Student: The target is a DUF3301 domain-containing protein from Alteromonadaceae: MLWGTLWLLLAFAVIAHFWTLRGISERAFTLANQYCDKHNLQFISLARIKTRPAWSRGKLTWYNEYAFEFSGNGEDASIGHLILIGHQLKDIAMPAYRI

The starting antibody Fv, with heavy (HC) and light (LC) chains each numbered sequentially, is: VH: EVQLVQSGAEVKKPGASVKVSCKASGYTFTDYDMYWVRQAPGQGLEWIGEIVPENGETNFNEKFKSRATLTVDTSTSTAYLELSSLRSEDTAVYYCARLIGKSYWGQGTLVTVSS VL: DIQMTQSPSSLSASVGDRVTITCKASQNVDSLFAWFQQKPGKAPKGLIRSNGTLQSGVPSRFSGSGSGTDFTLTISSLQPEDFATYYCQQYYDDLYTFGQGTKVEIK

The two are predicted to dock like this:
């Protein structure tokens, strides 16, 4: 029926949405780890703090902002920020931190 | 240390094309977007476009979309800007830049278009 | 597209002065905003990113403030090496727009 077809399309759209966000989060995790390793920092955790639609390269995609925890000395934690448009790194910012 | 080294100055006639190279070193080339910006004599900065080196995806200022081509060669960590159908108003210094995190700029490439 | 309007277009100041440059975006750009310095014949140099994060090697006399649409670059005590042209830039979504520039000259 038309109603059942609409629900199936919505279900696929929801599944595709979460699959896309998972892939982006995996990219963000990789970038945060690489950045911490390059700077001799201990990566602790990553959390998504903002998601919104974005228009990029003629396509509808996702803006995602992540907070990542890291430590320079293993006792304190600091919060850095990482922004992706789709899978593309748009920004990475670090506060002052203690080694 | 991160370095962006561009090709040398060019003199072209109207209607010709120019290709500017930008060789990156000191970082993982495929992790960062490459930006292209130009500056006409006595004028401000104008964004041309960007390229994602990992997959070659591009994004352009609409002003340049029909005439500009951005490419990369990941084996040599080199980005290229090609601008076709040159006009006298295209006379400018062309920069490549990595603007994510700490900014790094190439030394600039003067392209002069004169008849 | 997002328009960036800097003011003033130029200013004259003495060493030691507090200098304020403003930049207004035509729509909300959150804190996705940067400041650049350019001296004649040189490539631009990044000063501030995310409208608050000083780039490494940038003196602490430089600071950025504001969010959304109204942004300010402040130089707390102008030094001889600070006479240059300053550009604001937004990087919200995939639109990249520079302000027209503010030339800081010696008085």
């Amino acid at each position: 029926m038309l109603w059942g077809t609409l629900w199936l399309l919505l279900a696929f759209a929801v599944i595709a949405h979460f699959w896309t966000l998972r892939g982006i989060s995996e990219r963000a995790f990789t970038l945060a780890n690489q950045y911490c390793d390059k700077h001799n920092l201990q990566f602790i955790s990553l959390a998504r703090i903002k998601t919104r639609p974005a228009w990029s390269r003629g396509k509808l995609t996702w803006y995602n902002e992540y907070a990542f925890e890291f430590s320079g000395n293993g006792e304190d934690a600091s919060i850095g920020h990482l922004i992706l448009i789709g899978h593309q790194l748009k920004d990475i910012a670090m506060p002052a931190y203690r080694i | 240390e991160v370095q962006l080294v561009q090709s040398g100055a060019e003199v072209k006639k109207p209607g010709a094309s120019v290709k500017v190279s930008c060789k990156a070193s000191g970082y993982t080339f495929t992790d960062y977007d490459m930006y292209w910006v130009r500056q006409a004599p006595g004028q401000g900065l104008e964004w041309i476009g960007e390229i994602v080196p990992e997959n070659g995806e591009t994004n352009f200022n609409e002003k340049f979309k029909s005439r500009a081509t951005l490419t990369v060669d990941t084996s040599t960590s080199t980005a290229y800007l090609e601008l076709s159908s040159l006009r006298s108003e295209d006379t400018a210094v062309y920069y490549c830049a990595r603007l994510i995190g700490k900014s790094y700029w190439g030394q600039g490439t003067l392209v002069t278009v004169s008849s | 597209d997002i328009q960036m309007t800097q003011s003033p277009s130029s200013l004259s100041a003495s060493v030691g002065d507090r200098v304020t440059i403003t930049c207004k975006a035509s729509q909300n750009v959150d804190s996705l905003f940067a400041w650049f310095q350019q001296k004649p014949g040189k490539a631009p140099k990044g000063l501030i990113r995310s409208n608050g994060t000083l780039q490494s090697g940038v003196p602490s006399r430089f600071s950025g403030s504001g969010s959304g649409t109204d942004f300010t670059l402040t130089i707390s005590s102008l030094q001889p090496e600070d006479f240059a042209t300053y550009y604001c830039q937004q990087y919200y979504d995939d639109l990249y727009t520079f302000g027209q520039g503010t030339k800081v000259e010696i008085k």

All structures and binding effects here are computed, not measured.

Would you keep the mutant HC Tyr32Phe/HC Glu50Leu/LC Asp30Glu or drop it?

Tutor: Either way; predicted binding hardly moves, so the starting design remains the incumbent. HC Phe32 loses target Leu89, and HC Leu50 gives up a salt bridge to target Arg57 and a hydrogen bond to Gln88. The pose shifts, and LC Glu30 still pairs with target Lys50 while reaching Arg52 and Tyr63. Gains may offset losses.

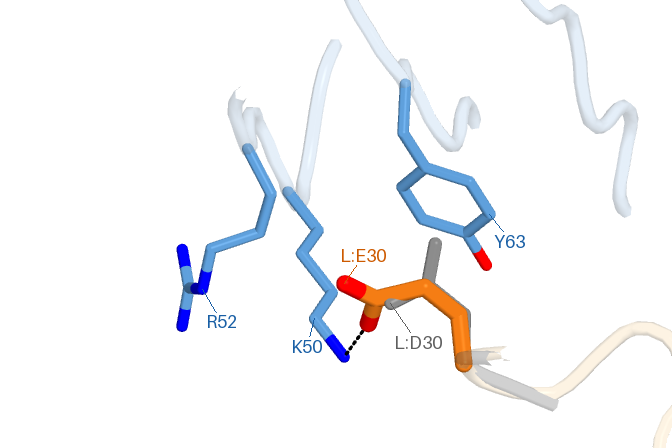
LC Asp30Glu near target Lys50, Arg52 and Tyr63 (blue), with the old side chain (gray) overlaid on the pose of the new (orange). These views use one predicted model apiece and draw its polar contacts as dashes; only those that persist from model to model count as bonds in the text.

Student: Is binding lower or higher after HC Lys102Asp?

Tutor: Higher, by prediction, making this the incumbent. The lysine in CDR-H3 has no steady partner, and aspartate only grazes target Tyr35, while LC Thr53 gains contact with target Ala93. Shedding a long, positive side chain may matter more than these contacts.

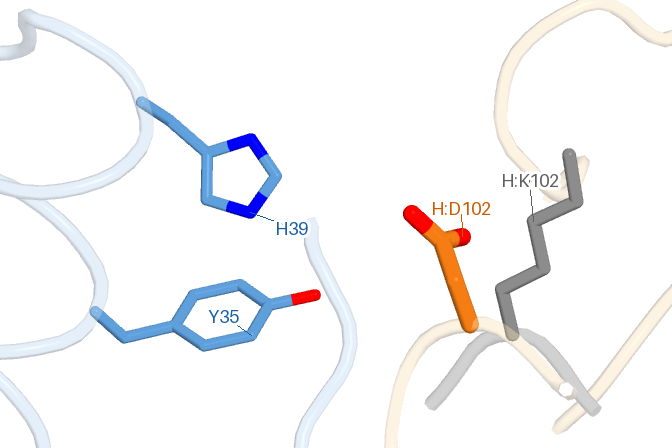
HC Lys102Asp with target Tyr35 and His39.

Student: Evaluate HC Ile100Tyr: better binder, worse binder, or equivalent?

Tutor: A worse binder, as modelled. Both side chains rest against target Leu89, Lys90 and Asp91, but LC Arg49 loses its hydrogen bond to the target Lys90 backbone. This strand may accommodate a compact, branched side chain better than a ring.

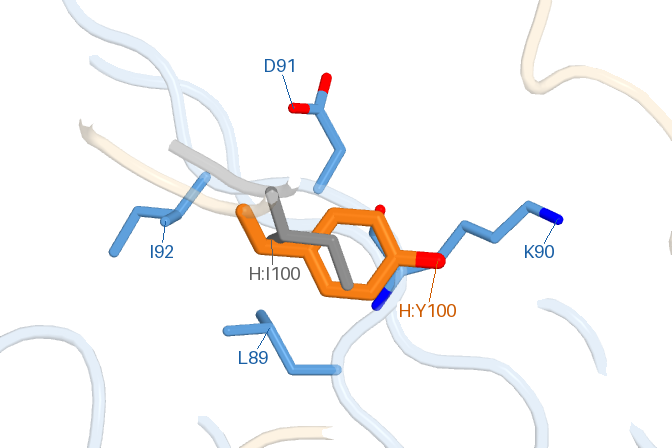
HC Ile100Tyr beside target Leu89 through Ile92.

Student: Would LC Tyr91Glu bind better or worse than the incumbent?

Tutor: Worse, by prediction. This CDR-L3 position keeps its backbone hydrogen bond to target Lys90 but loses both packing and a hydrogen bond with target Asp91. Placing one carboxylate near another probably adds repulsion.

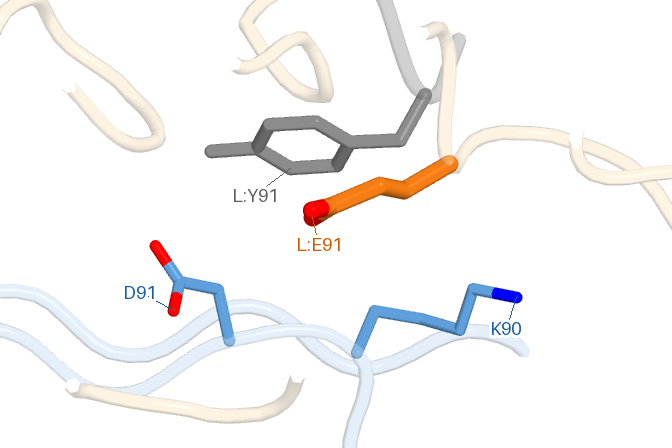
LC Tyr91Glu with target Lys90 and Asp91.

Student: Is HC Val52Leu predicted to be the better binder here?

Tutor: Yes, predicted better, and it becomes the incumbent. The longer CDR-H2 side chain moves its packing from target Gln88 to His87. HC Glu54 gains a hydrogen bond to that histidine, HC Asp102 another to target His39, and HC Glu57 a salt bridge to target Arg57. These apparently outweigh lost bridges to target Arg27 and Asp91.

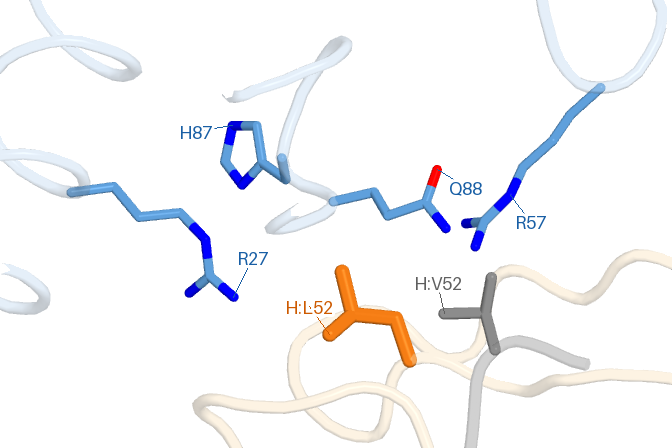
HC Val52Leu among target Arg27, Arg57, His87 and Gln88.

Student: Would you keep LC Asp93Glu or drop it?

Tutor: Drop it; predicted binding suffers. Glutamate retains the backbone bond to target Lys90 and adds a salt bridge to Arg52. However, HC Leu52's packing and HC Glu54's hydrogen bond with target His87 disappear, which may cost more.

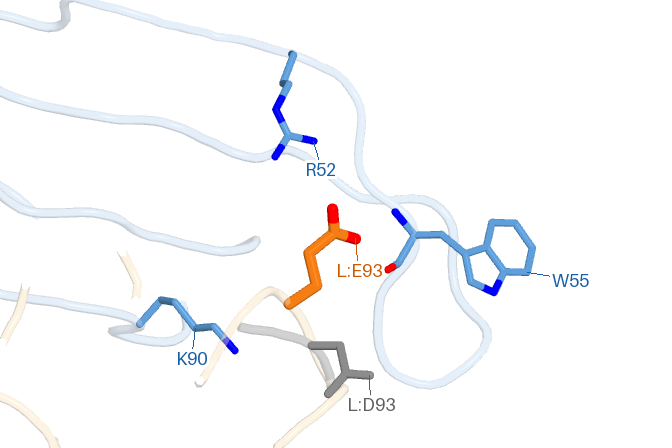
LC Asp93Glu with target Arg52, Trp55 and Lys90.

Student: Is binding lower or higher after LC Ser31Lys?

Tutor: Lower, as computed. The CDR-L1 serine has no lasting contact, whereas lysine pairs with target Glu65. Other salt bridges appear too, yet the same two contacts with target His87 go, as does the bond to His39. Extra charge pairs don't seem to compensate.

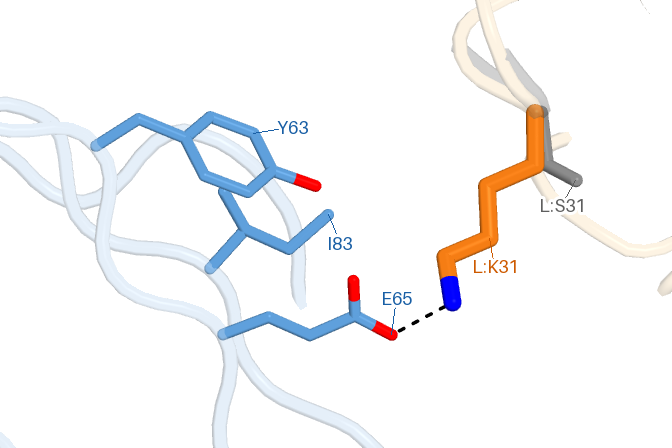
LC Ser31Lys near target Tyr63, Glu65 and Ile83, with the old binder overlaid on the new pose.

Student: Evaluate HC Gly101Ser: better, worse, or equivalent?

Tutor: Equivalent in the predictions, so glycine stays. Both residues only brush target Tyr35 and Ile92, suggesting room for a small side chain but little reward.

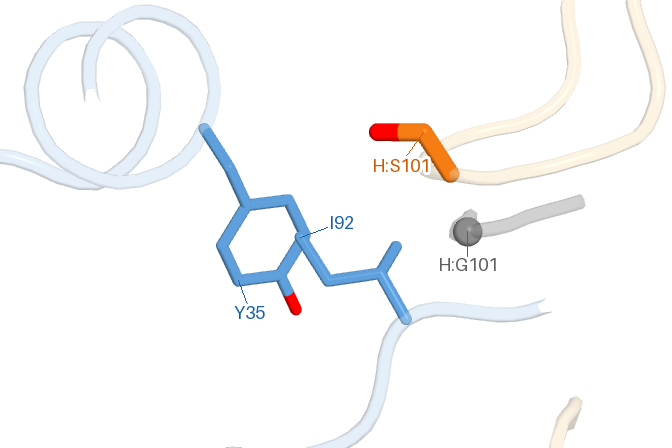
HC Gly101Ser beside target Tyr35 and Ile92.

Student: Would HC Asp102Asn bind better or worse than the incumbent?

Tutor: Neither; it is predicted about the same, and aspartate stays. The hydrogen bond to target His39 fades to a light touch. Neither that bond nor the negative charge seems essential, supporting the idea that removing lysine is what helps here.

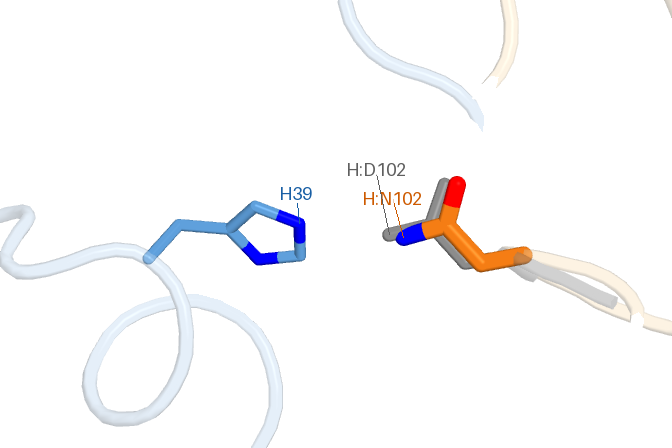
HC Asp102Asn with target His39.

Student: Is LC Leu32Phe/Ser56Gly/Tyr96Leu predicted to be the better binder?

Tutor: Yes, predicted better, and all three changes enter the incumbent. LC Phe32 keeps leucine's contacts with target Lys90 and Asp91 and extends to Ile83, while LC Tyr92 gains a backbone bond to target Lys90. LC Gly56 loses a faint contact with target His39, and LC Leu96 loses hydrogen bonds to target Gln88 and Lys90. The ring's broader packing is a plausible benefit, but no change is tested alone.

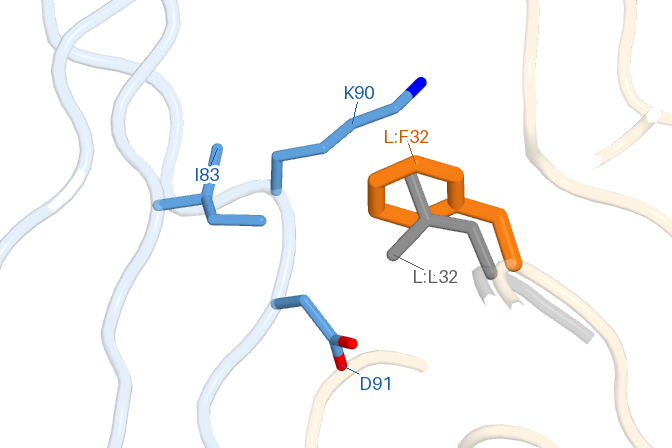
LC Leu32Phe with target Ile83, Lys90 and Asp91.

Student: Would you keep LC Tyr92Arg or drop it?

Tutor: Either way; predicted binding holds level, and the incumbent stands. Arginine merely skims target Lys90, without tyrosine's backbone hydrogen bond, so that bond looks dispensable.

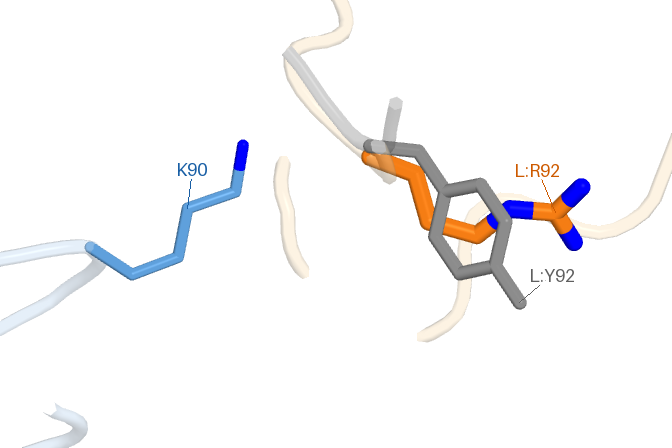
LC Tyr92Arg beside target Lys90.

Student: Is binding lower or higher after HC Thr30Trp/LC Phe32His/LC Asp94Gln?

Tutor: Far lower, by prediction. HC Trp30, like threonine, hardly meets target Arg27. The more polar LC His32 keeps target Lys90 but loses Ile83 and Asp91. LC Gln94 trades aspartate's packing and hydrogen bonds at target Ser56 and Arg57 for a bond to Gln88. Both LC changes look costly, though their effects can't be separated.

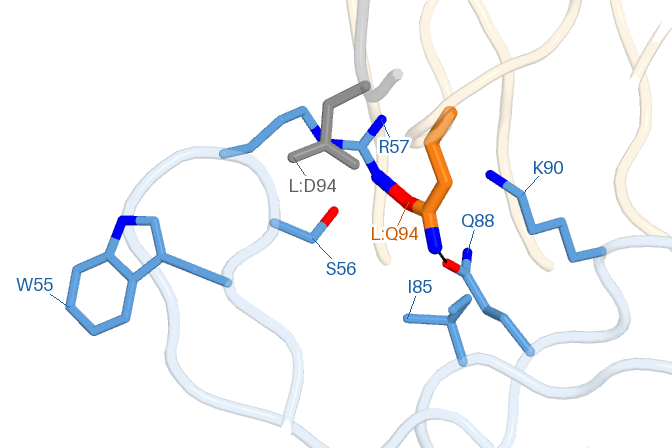
LC Asp94Gln with target Ser56, Arg57, Gln88 and their neighbours.

Student: Evaluate HC Gly101Ser/LC Ser31Lys/LC Asp93Glu: better, worse, or equivalent?

Tutor: Equivalent, as modelled, so none is adopted. HC Ser101 and LC Lys31 make only glancing contacts, and LC Glu93 preserves the backbone bond to target Lys90. Each LC change is unfavorable alone in an earlier incumbent, so their effects apparently depend on the surrounding sequence.

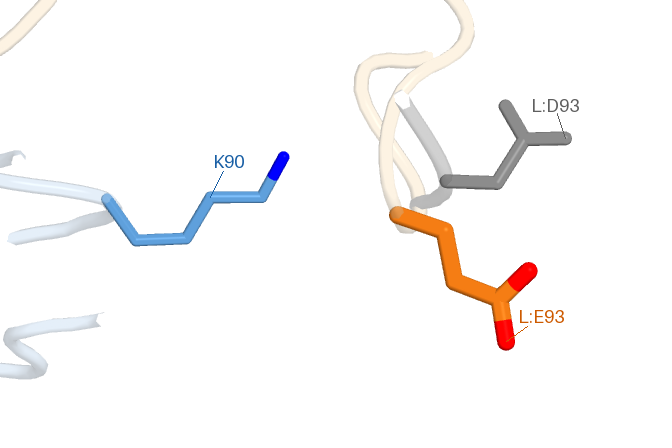
LC Asp93Glu with target Lys90.

Student: Would HC Asp31Arg bind better or worse than the incumbent?

Tutor: Far worse, by prediction. This CDR-H1 position keeps its backbone bond to target Arg27 and its packing against target Leu31. But it now brings a positive charge close to that arginine, making repulsion a likely cause.

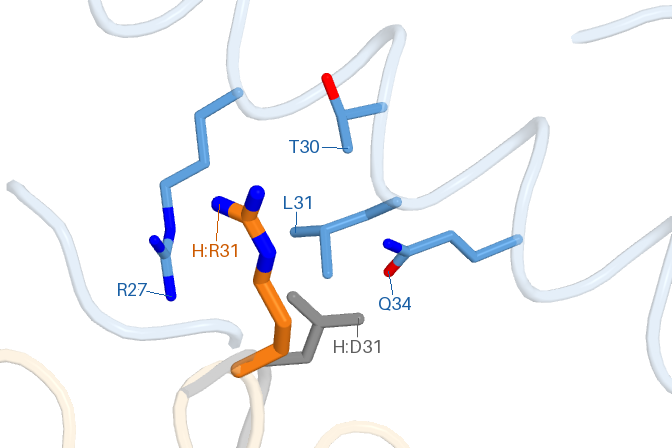
HC Asp31Arg near target Arg27, Thr30, Leu31 and Gln34.

Student: Is HC Thr28Gln predicted to be the better binder?

Tutor: No, predicted comparable, so threonine stays. Either residue scarcely reaches target Gln34, and no other contacts change, as might be expected at the interface's edge.

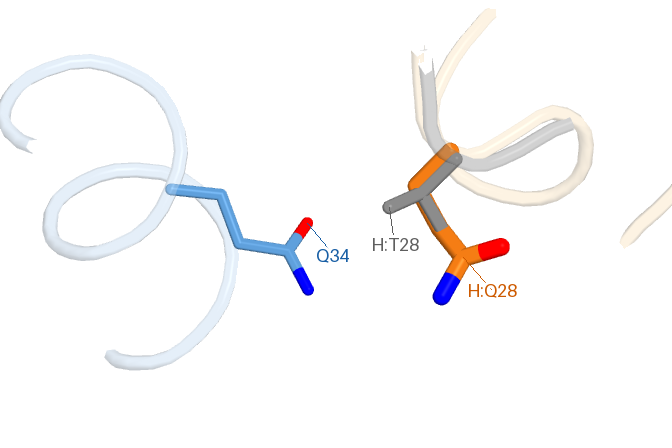
HC Thr28Gln beside target Gln34.

Student: Would you keep HC Gly101Arg or drop it?

Tutor: Drop it; predicted binding suffers badly. Where glycine just brushes target Ile92, arginine lies against Ile92 and Met94 and hydrogen-bonds to target Tyr35, while LC Arg49 loses its own bond to that tyrosine. The contacts don't explain so large a fall; fitting a bulky, charged group here may be expensive.

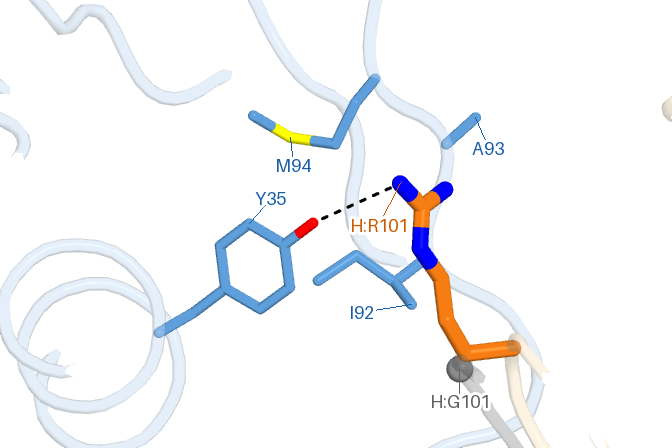
HC Gly101Arg among target Tyr35, Ile92, Ala93 and Met94.

Student: Is binding lower or higher after HC Ile100Phe/HC Gly101Ser/LC Asp94Asn?

Tutor: Lower, as computed. HC Phe100 loosens isoleucine's packing along target Leu89 to Asp91, although HC Ser101 settles against target Tyr35. LC Asn94 keeps a hydrogen bond to target Ser56 but loses Arg57. Since the serine is tolerated in other mutants, the other two changes are likelier causes.

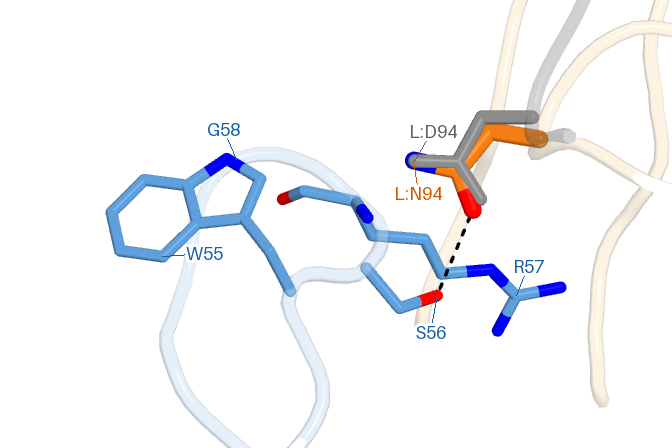
LC Asp94Asn beside target Trp55 through Gly58.

Student: Evaluate HC Asp31Ile: better, worse, or equivalent?

Tutor: A worse binder, by prediction. Isoleucine retains the contacts with target Arg27 and Leu31 and adds packing against Arg27, while HC Glu50 and Glu54 lose packing elsewhere. With arginine faring worse still, this site seems to prefer a negative charge near target Arg27.

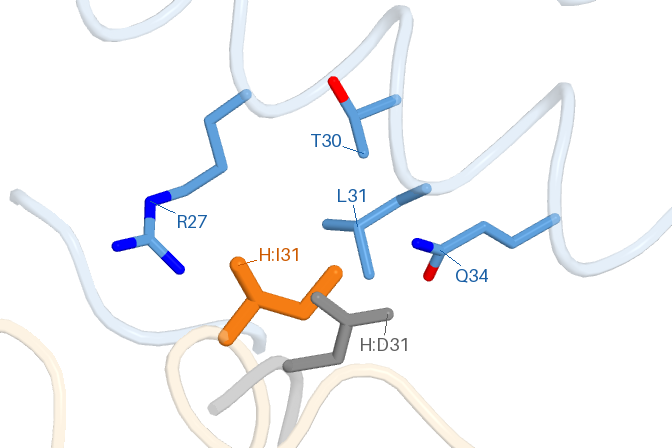
HC Asp31Ile near target Arg27, Thr30, Leu31 and Gln34.

Student: Which design comes out best overall?

Tutor: The one carrying HC Val52Leu/Lys102Asp and LC Leu32Phe/Ser56Gly/Tyr96Leu, predicted to bind far better than the start, with a confidently modelled interface. Its sequence is: VH: EVQLVQSGAEVKKPGASVKVSCKASGYTFTDYDMYWVRQAPGQGLEWIGEILPENGETNFNEKFKSRATLTVDTSTSTAYLELSSLRSEDTAVYYCARLIGDSYWGQGTLVTVSS VL: DIQMTQSPSSLSASVGDRVTITCKASQNVDSFFAWFQQKPGKAPKGLIRSNGTLQGGVPSRFSGSGSGTDFTLTISSLQPEDFATYYCQQYYDDLLTFGQGTKVEIK

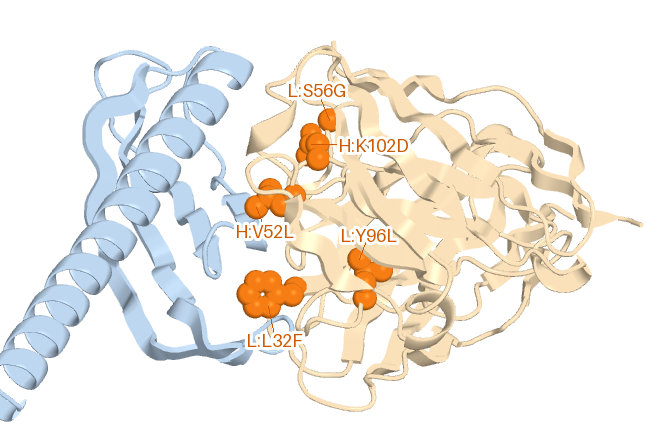
The final complex, with the target pale blue, the binder pale orange and the changed side chains as orange spheres.

Student: What does this target want from a binder?

Tutor: The predictions favor close packing along the target strand around Lys90 and Asp91, from branched HC Ile100 and aromatic LC Tyr91, and probably LC Phe32. They also favor HC Leu52 and Glu54 against target His87. Acidic side chains appear to suit the basic patches: HC Asp31 near target Arg27, and HC Asp33, HC Glu50 and LC Asp94 around target Arg57. HC position 101 does best small, and HC 102 as aspartate or asparagine.

The predictions disfavor positive charge at HC 31, 101 and 102, rings at HC 100, an acid at LC 91, and new salt bridges that come at the expense of contacts with target His87.